Shaping a minibinder against an archaeal ArsR-type protein

The starting design is a 67-residue minibinder that lays its second helix and a short strand against its target, an archaeal HTH arsR-type domain-containing protein. All structures and binding effects described here are computed predictions, so experiments could tell a different story.

Target sequence: MKHKINISQLKKYDINQKIITALADSESRSILFSIIRKGKTATDLSESLKIPLSSVYKKLSDLEDLALILVEKYMISEKGRRFKTYRSRITKAEIIIKKLEPTLRLYGK

Starting design: MKSTEEMKKELRELVKEAEKYQKKFKETGDEKYFKKYNELLGKIFKLILELLKQGAPFGFTIRFIFF

Predicted complex (target, then binder):
Amino acid sequence: MKHKINISQLKKYDINQKIITALADSESRSILFSIIRKGKTATDLSESLKIPLSSVYKKLSDLEDLALILVEKYMISEKGRRFKTYRSRITKAEIIIKKLEPTLRLYGK
Amino acid sequence: MKSTEEMKKELRELVKEAEKYQKKFKETGDEKYFKKYNELLGKIFKLILELLKQGAPFGFTIRFIFF
Repeated sequence: MKHKINISQLKKYDINQKIITALADSESRSILFSIIRKGKTATDLSESLKIPLSSVYKKLSDLEDLALILVEKYMISEKGRRFKTYRSRITKAEIIIKKLEPTLRLYGK
Repeated sequence: MKSTEEMKKELRELVKEAEKYQKKFKETGDEKYFKKYNELLGKIFKLILELLKQGAPFGFTIRFIFF
């Protein structure tokens, strides 16, 4: 097996390491677990998980950039405010570490 | 500072323990087992990141289902 890291492989490795870093963060992990089966708003997450709302928005942005979550719906409140629900894109992950490359296998619903 | 081999051993033990509590949670629905499972996951991912930071070649497969 001949594996020299090139620039394309370095970018893939960096993304996988960022995903593992997010999974190591307890707040991000709690968010992911809570929205697997049902989408929730940032406010729902802040209240139910007892995480400051600003931190929830930051974690949601990071998780979305990593494609671990998605916006499920745009909704309109009775007062006409727009808000989003977020849903996990994954229900299962496998972490495979061979040599210097972590490999993630992510499974949806 | 732990050696790479000591860290790999610890990682295997943590994964085995996490699998035990995940199974107990699936069997009982008791939230205390999920809480322990989640705590172990945090330790596992932090240890994986430390192994990767050291840049030491290691060839093993860790395969587990989170949810």

Along the binder's helix, F34, N38 and L41 meet target F33, and N38 hydrogen-bonds to target R29. Further on, F45, I48 and L49 cover a largely nonpolar patch formed by target I20, T21, L23, A24 and I95. The binder's strand pairs its backbone with target I95 and I97, while R63 forms a salt bridge with target E94. Each design below is made from the best one so far, called the parent.

What does K46->E, a charge reversal on the second helix, do?

Result: The calculation is indifferent, and the parent stays. Lysine and glutamate both only graze target A24, which suggests that the charge here has little to act on. Binder F58 picks up a contact with target L100, to no evident benefit.

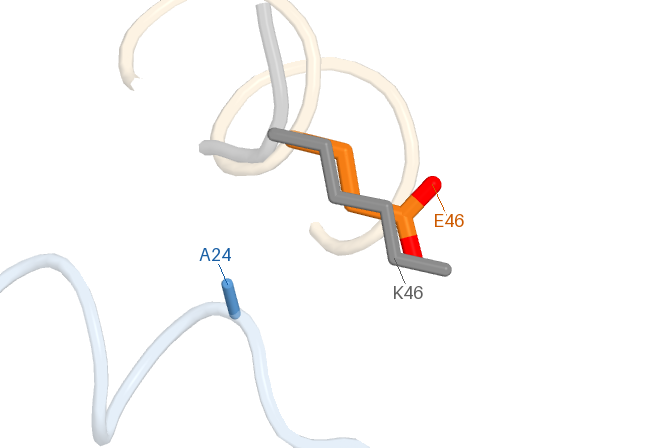
K46->E beside target A24, with the old side chain gray, the new one orange and target residues blue. Here and below, any dashes link polar atoms that lie close in one sampled model; the discussion ignores those that don't recur across predictions.

How do N38->F and L41->E fare together on the same helix?

Result: This design is a poorer predicted binder and is set aside. F38 spreads over target S26, R29, S30 and F33 but gives up the side-chain hydrogen bond to that arginine. E41 gains a salt bridge to target R29 while losing the leucine's contact with target F33. The new interactions apparently do not repay the lost ones.

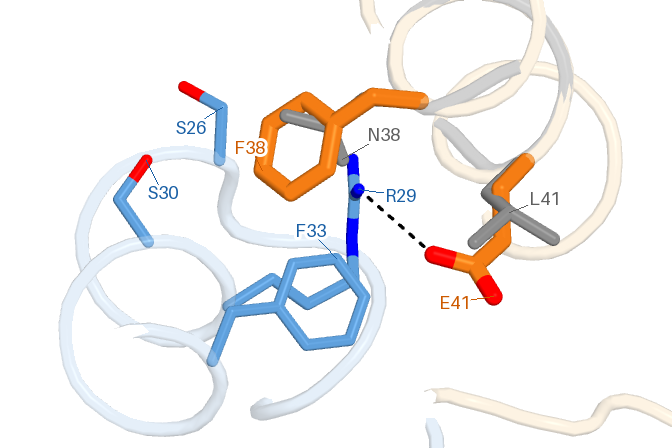
N38->F and L41->E with target S26, R29, S30 and F33.

What follows from L41->V in the helix, I62->L in the strand and F67->A at the tail?

Result: The calculation disfavors the trio. V41 still reaches target R29, but neither it nor A67 rests against target F33 as the larger residues do. L62 loses the backbone hydrogen bond to target I95, and its neighbors T61 and F64 also lose contacts, suggesting a loosened strand.

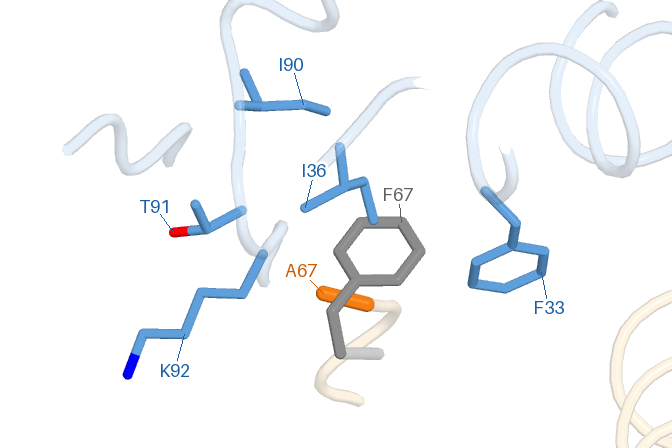
F67->A with target F33, I36, I90, T91 and K92.

And what does I62->L do alone?

Result: Predicted binding is about level, so the parent stands. Here L62 keeps the backbone bond to target I95 and leans on that residue too. The previous setback therefore seems to need L41->V, F67->A or both.

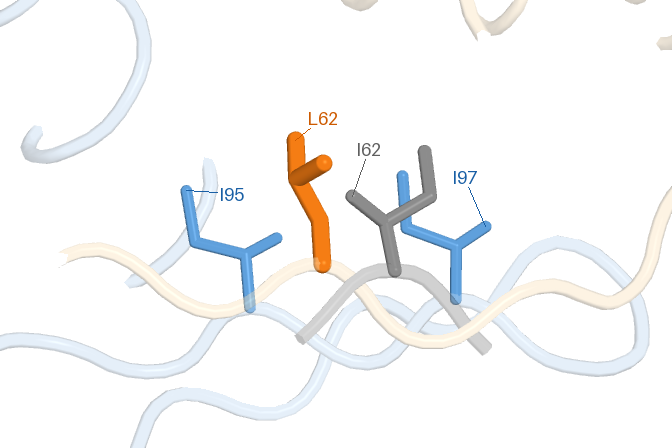
I62->L with target I95 and I97.

What happens with F66->L, just past the end of the strand?

Result: The swap is favored by the calculation, and this design becomes the parent. Whereas F66 lies against target L23 and A93, L66 settles against target F33 and I90 and makes a backbone hydrogen bond with target T91. The smaller side chain may let the tail extend the strand pairing, outweighing a lost contact between binder T61 and target I96.

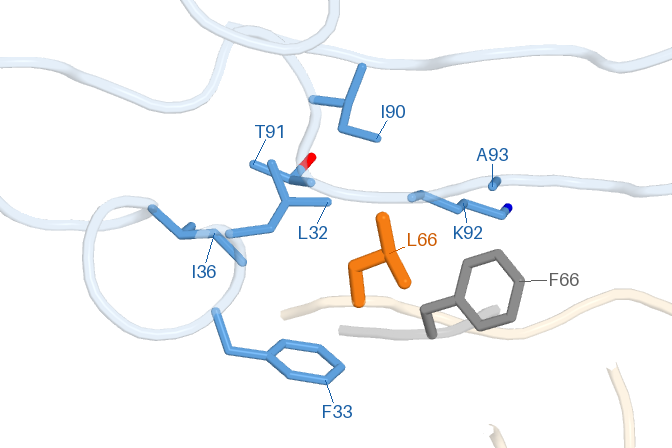
F66->L with target L32, F33, I36 and I90 through A93.

How does the new parent respond to I62->M in the strand?

Result: The calculation shows no real preference, and the swap is not kept. Methionine retains the backbone bond to target I95 but loses isoleucine's packing there. Backbone pairing may matter more at this position than the exact nonpolar shape.

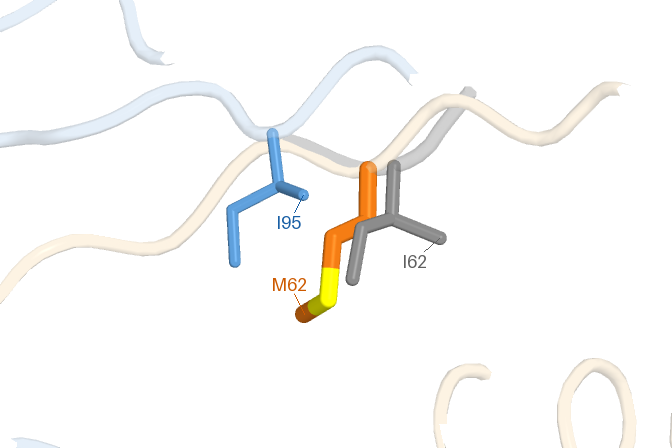
I62->M beside target I95.

What about F45->Y and L52->F in the helix, with L66->G in the tail?

Result: This is a far poorer predicted binder, and it cannot be placed reliably on the target. In the parent, F45 sits in the nonpolar patch, L52 meets target P102, and L66 rests on target F33 and I90. A buried hydroxyl, added bulk or a missing side chain could each be responsible.

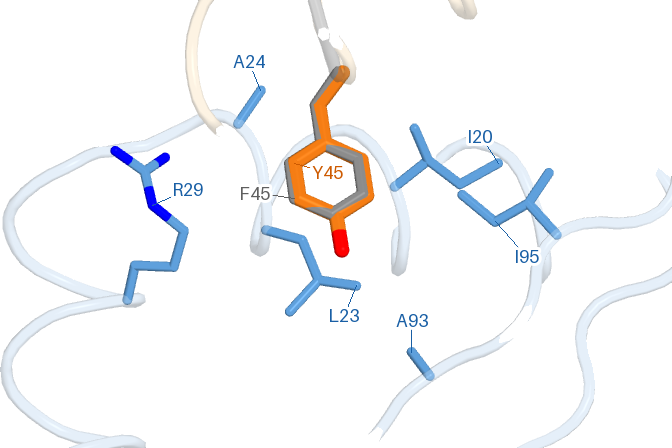
F45->Y with target I20, L23, A24, R29, A93 and I95.

Where do I48->F in the helix, G55->V in the loop and F64->V in the strand lead?

Result: The design is strongly disfavored, and no dependable bound arrangement emerges. The parent's I48 touches target I20, G55 skims target L100, and F64 lies over target A93 and I95. Crowding, a strained turn and thinner packing are all plausible, but there are no new contacts to judge by.

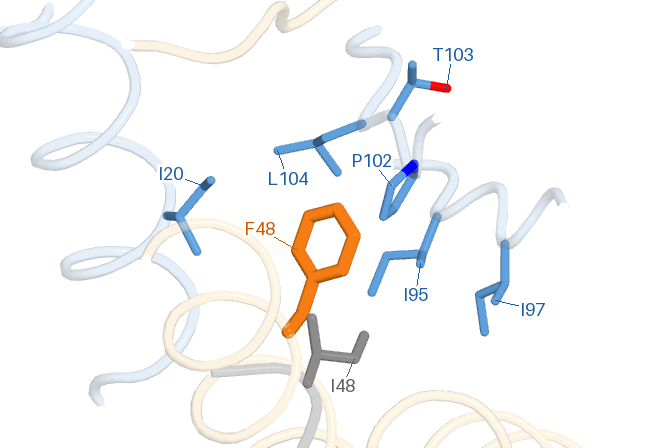
I48->F with target I20, I95, I97 and P102 through L104.

What is the effect of L49->A in the helix, F58->Y in the loop and F64->L in the strand?

Result: Predicted binding is much poorer, with the binder's position left uncertain. In the parent, L49 covers target I20 and T21, and F58 covers target I97 and L100. Like the preceding design, this one removes the F64 ring, which hints at its value without isolating it.

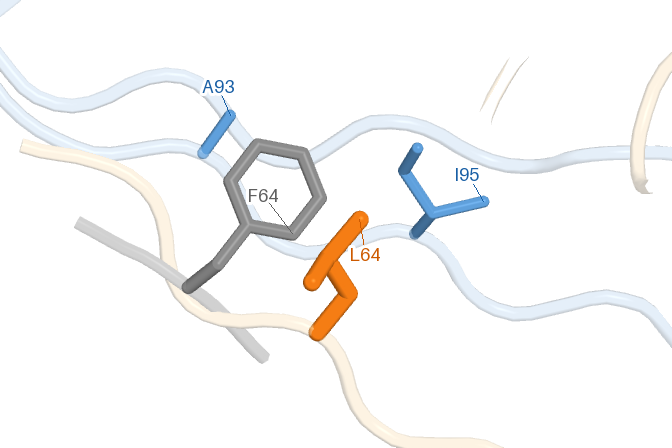
F64->L with target A93 and I95, the variant overlaid on the parent's pose.

How does F45->A in the helix fare alongside I65->V in the strand and F67->L at the tail?

Result: The calculation disfavors this design by a wide margin. F45 reaches target I20, L23, A24, R29 and I95, whereas A45 reaches only target A24. V65 keeps the contact with target K92, and position 67 stays marginal. The emptied patch is the likeliest cause, despite some added packing elsewhere.

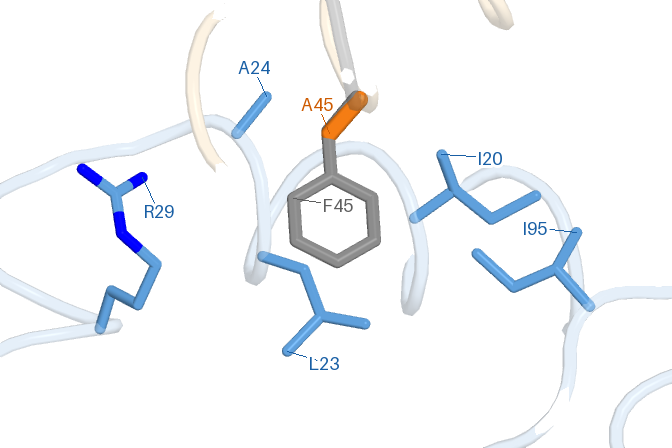
F45->A with target I20, L23, A24, R29 and I95.

What if F45->L is paired with I62->M?

Result: The pair gives a better predicted binder, and both swaps carry forward. L45 holds on to target L23 and A24. The strand slides by two residues in this model, so that M62 pairs with target I97 and F64 with target I95. Since I62->M alone makes little difference, the gain probably comes from L45 or from the combination.

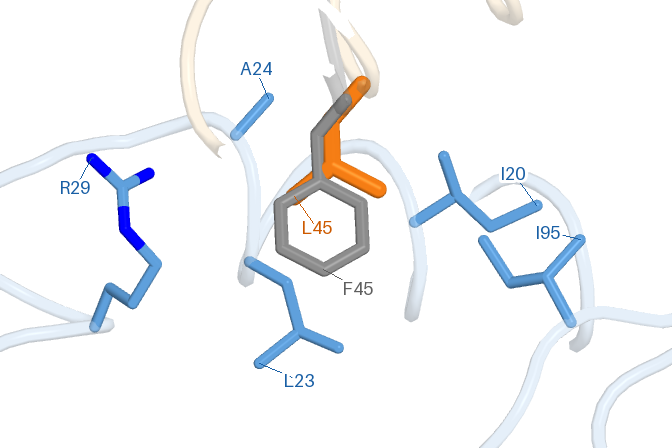
F45->L with target I20, L23, A24, R29 and I95.

What does N38->D do on the second helix?

Result: The calculation favors it, and D38 joins the parent. The backbone hydrogen bond with target R29 remains, while the side-chain hydrogen bond becomes a salt bridge. Aspartate is nearly the same shape as asparagine, so it likely adds attraction to the positive arginine without disturbing the fit.

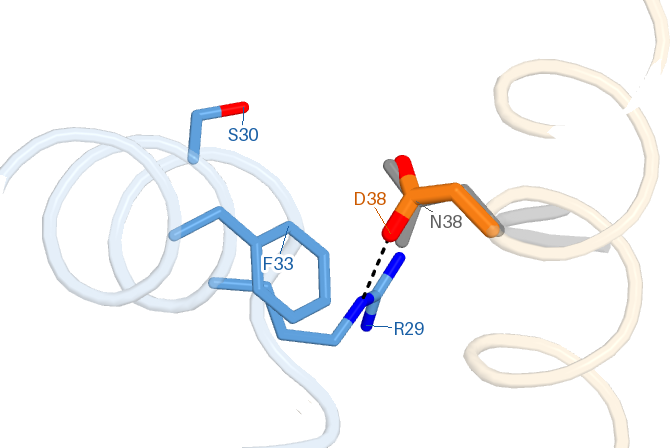
N38->D with target R29, S30 and F33.

How does D38->I compare at the same position?

Result: It is heavily disfavored, and the model finds no trustworthy placement for the binder. Isoleucine can offer target R29 neither a salt bridge nor a side-chain hydrogen bond. As the only swap here, it is good evidence that this position matters to predicted binding.

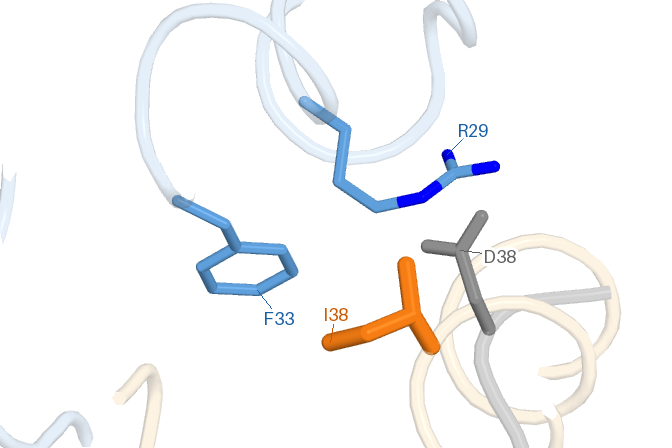
D38->I with target R29 and F33.

What comes of Y37->F in the helix, F58->M in the loop and F60->H in the strand?

Result: The design is a much poorer predicted binder. Position 37 makes no lasting contact either way, and M58 preserves the packing on target I97 and the backbone bond to target K99. H60, however, only brushes target I97, where F60 sits snugly, and binder R63 loses its packing against target E94. A more polar ring beside a nonpolar residue is the main suspect.

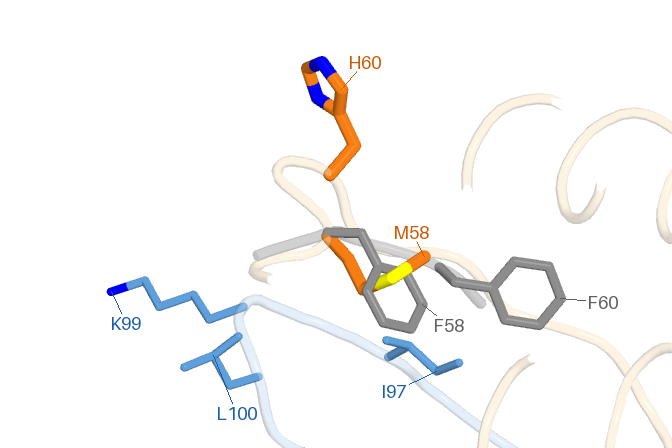
F58->M and F60->H with target I97, K99 and L100.

What do L52->I near the helix's end and F67->N at the tail bring?

Result: Together they are strongly disfavored by the calculation. L52 nestles against target L100 and P102, but I52 makes only glancing contacts, and binder F60 comes off target I97. N67 still meets target I36. Isoleucine's branch near the backbone may fit badly, though neither swap is tested alone.

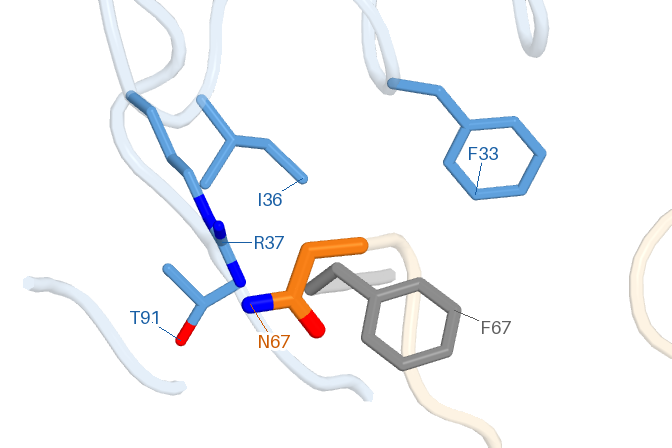
F67->N with target F33, I36, R37 and T91.

What does the loop swap F58->M do by itself?

Result: It yields a poorer predicted binder, and the parent is unchanged. This time M58 loses both the packing on target I97 and the backbone bond to target K99, while binder L52 gains a contact with target Y13. Flexible methionine may hold this loop less steadily than a ring does.

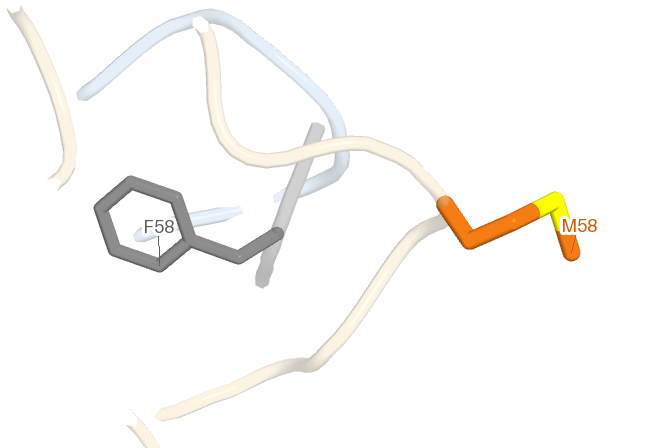
F58->M with the old binder overlaid on the new pose and no target residue near enough to draw.

What happens when F58->M comes with Q22->E in the first helix and G59->Y at the start of the strand?

Result: The calculation favors this design, which becomes the parent. Y59 lies along target K98 and K99, where glycine has no steady contact, and M58 keeps both of phenylalanine's interactions. Binder P57 also gains target K99, and T61 hydrogen-bonds to the backbone of target I95. Because E22 stays off the interface and M58 alone is disfavored, the tyrosine is the likely source, its ring suiting the long hydrocarbon stems of lysines.

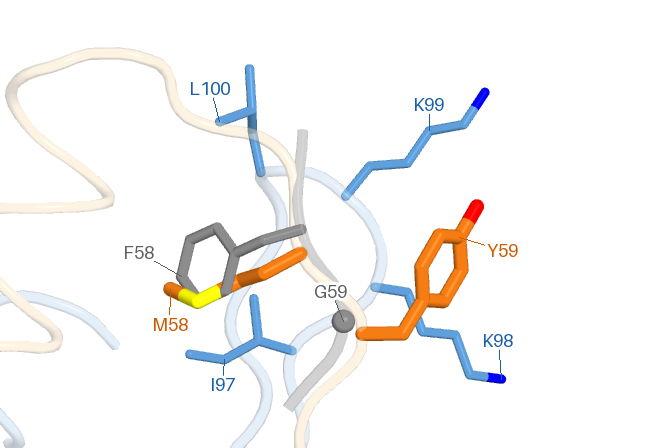
F58->M and G59->Y with target I97, K98, K99 and L100.

How do Y37->F and I44->A in the second helix fare with I65->Q in the strand?

Result: This is a better predicted binder, and all three swaps are kept. F37 just grazes target F33, A44 has no steady contact, and Q65 loosens the contact with target K92. Elsewhere, M62 gains packing on target I95, T61 trades its hydrogen bond for packing on target E94, and F64 leaves target L23. These mixed changes do not clearly explain the gain.

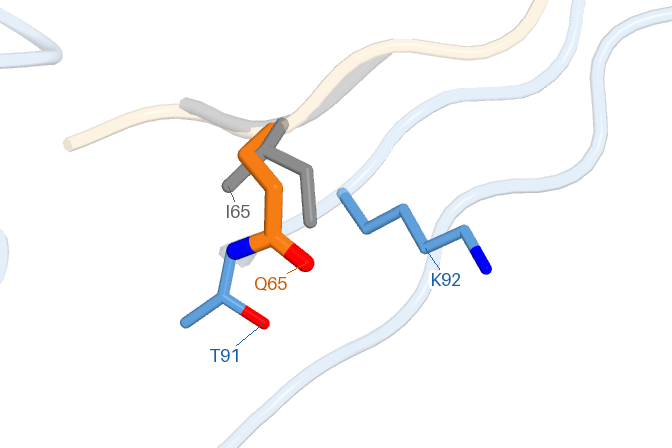
I65->Q with target T91 and K92.

That design is the best overall, and a far better predicted binder than the start. It carries Q22->E, Y37->F, N38->D, I44->A, F45->L, F58->M, G59->Y, I62->M, I65->Q and F66->L. Its interface is modelled with confidence, and the strand is back in its original alignment.

Final design: MKSTEEMKKELRELVKEAEKYEKKFKETGDEKYFKKFDELLGKALKLILELLKQGAPMYFTMRFQLF

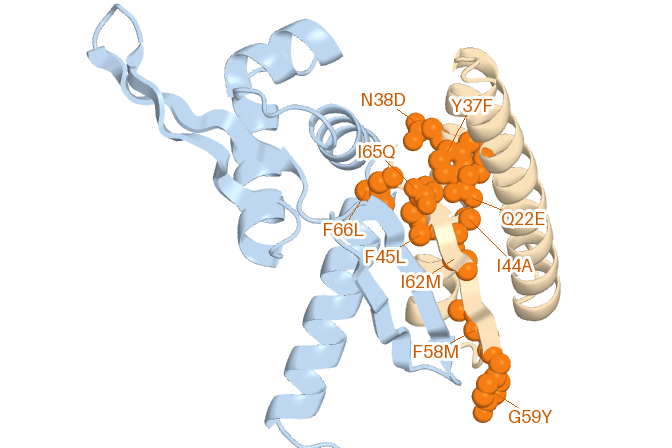
The whole final complex, with the target pale blue, the binder pale orange and side chains that differ from the start as orange spheres.

Against this target, the predictions favor a binder that pairs with the exposed strand and covers the neighboring helices. The backbones of binder positions 58, 60, 62, 64 and 66 bond to target K99, I97, I95, A93 and T91, respectively. Along that stretch, the favored designs keep phenylalanine at 60 and 64, while 62 tolerates isoleucine, leucine or methionine. Leucine is preferred to phenylalanine at 66, R63 complements target E94, and a tyrosine at 59 appears to suit target K98 and K99. On the helix, the clearest preference is for aspartate at 38, facing target R29, with leucines at 41, 45, 49 and 52 supplying the packing.

The predictions argue against a nonpolar residue at 38, and against methionine at 58 while 59 is still glycine. With less certainty, because the swaps come in groups, they also argue against stripping the side chain from 45 or 66, putting a polar ring at 45 or 60, shrinking F64, and replacing the leucines at 41, 49 or 52.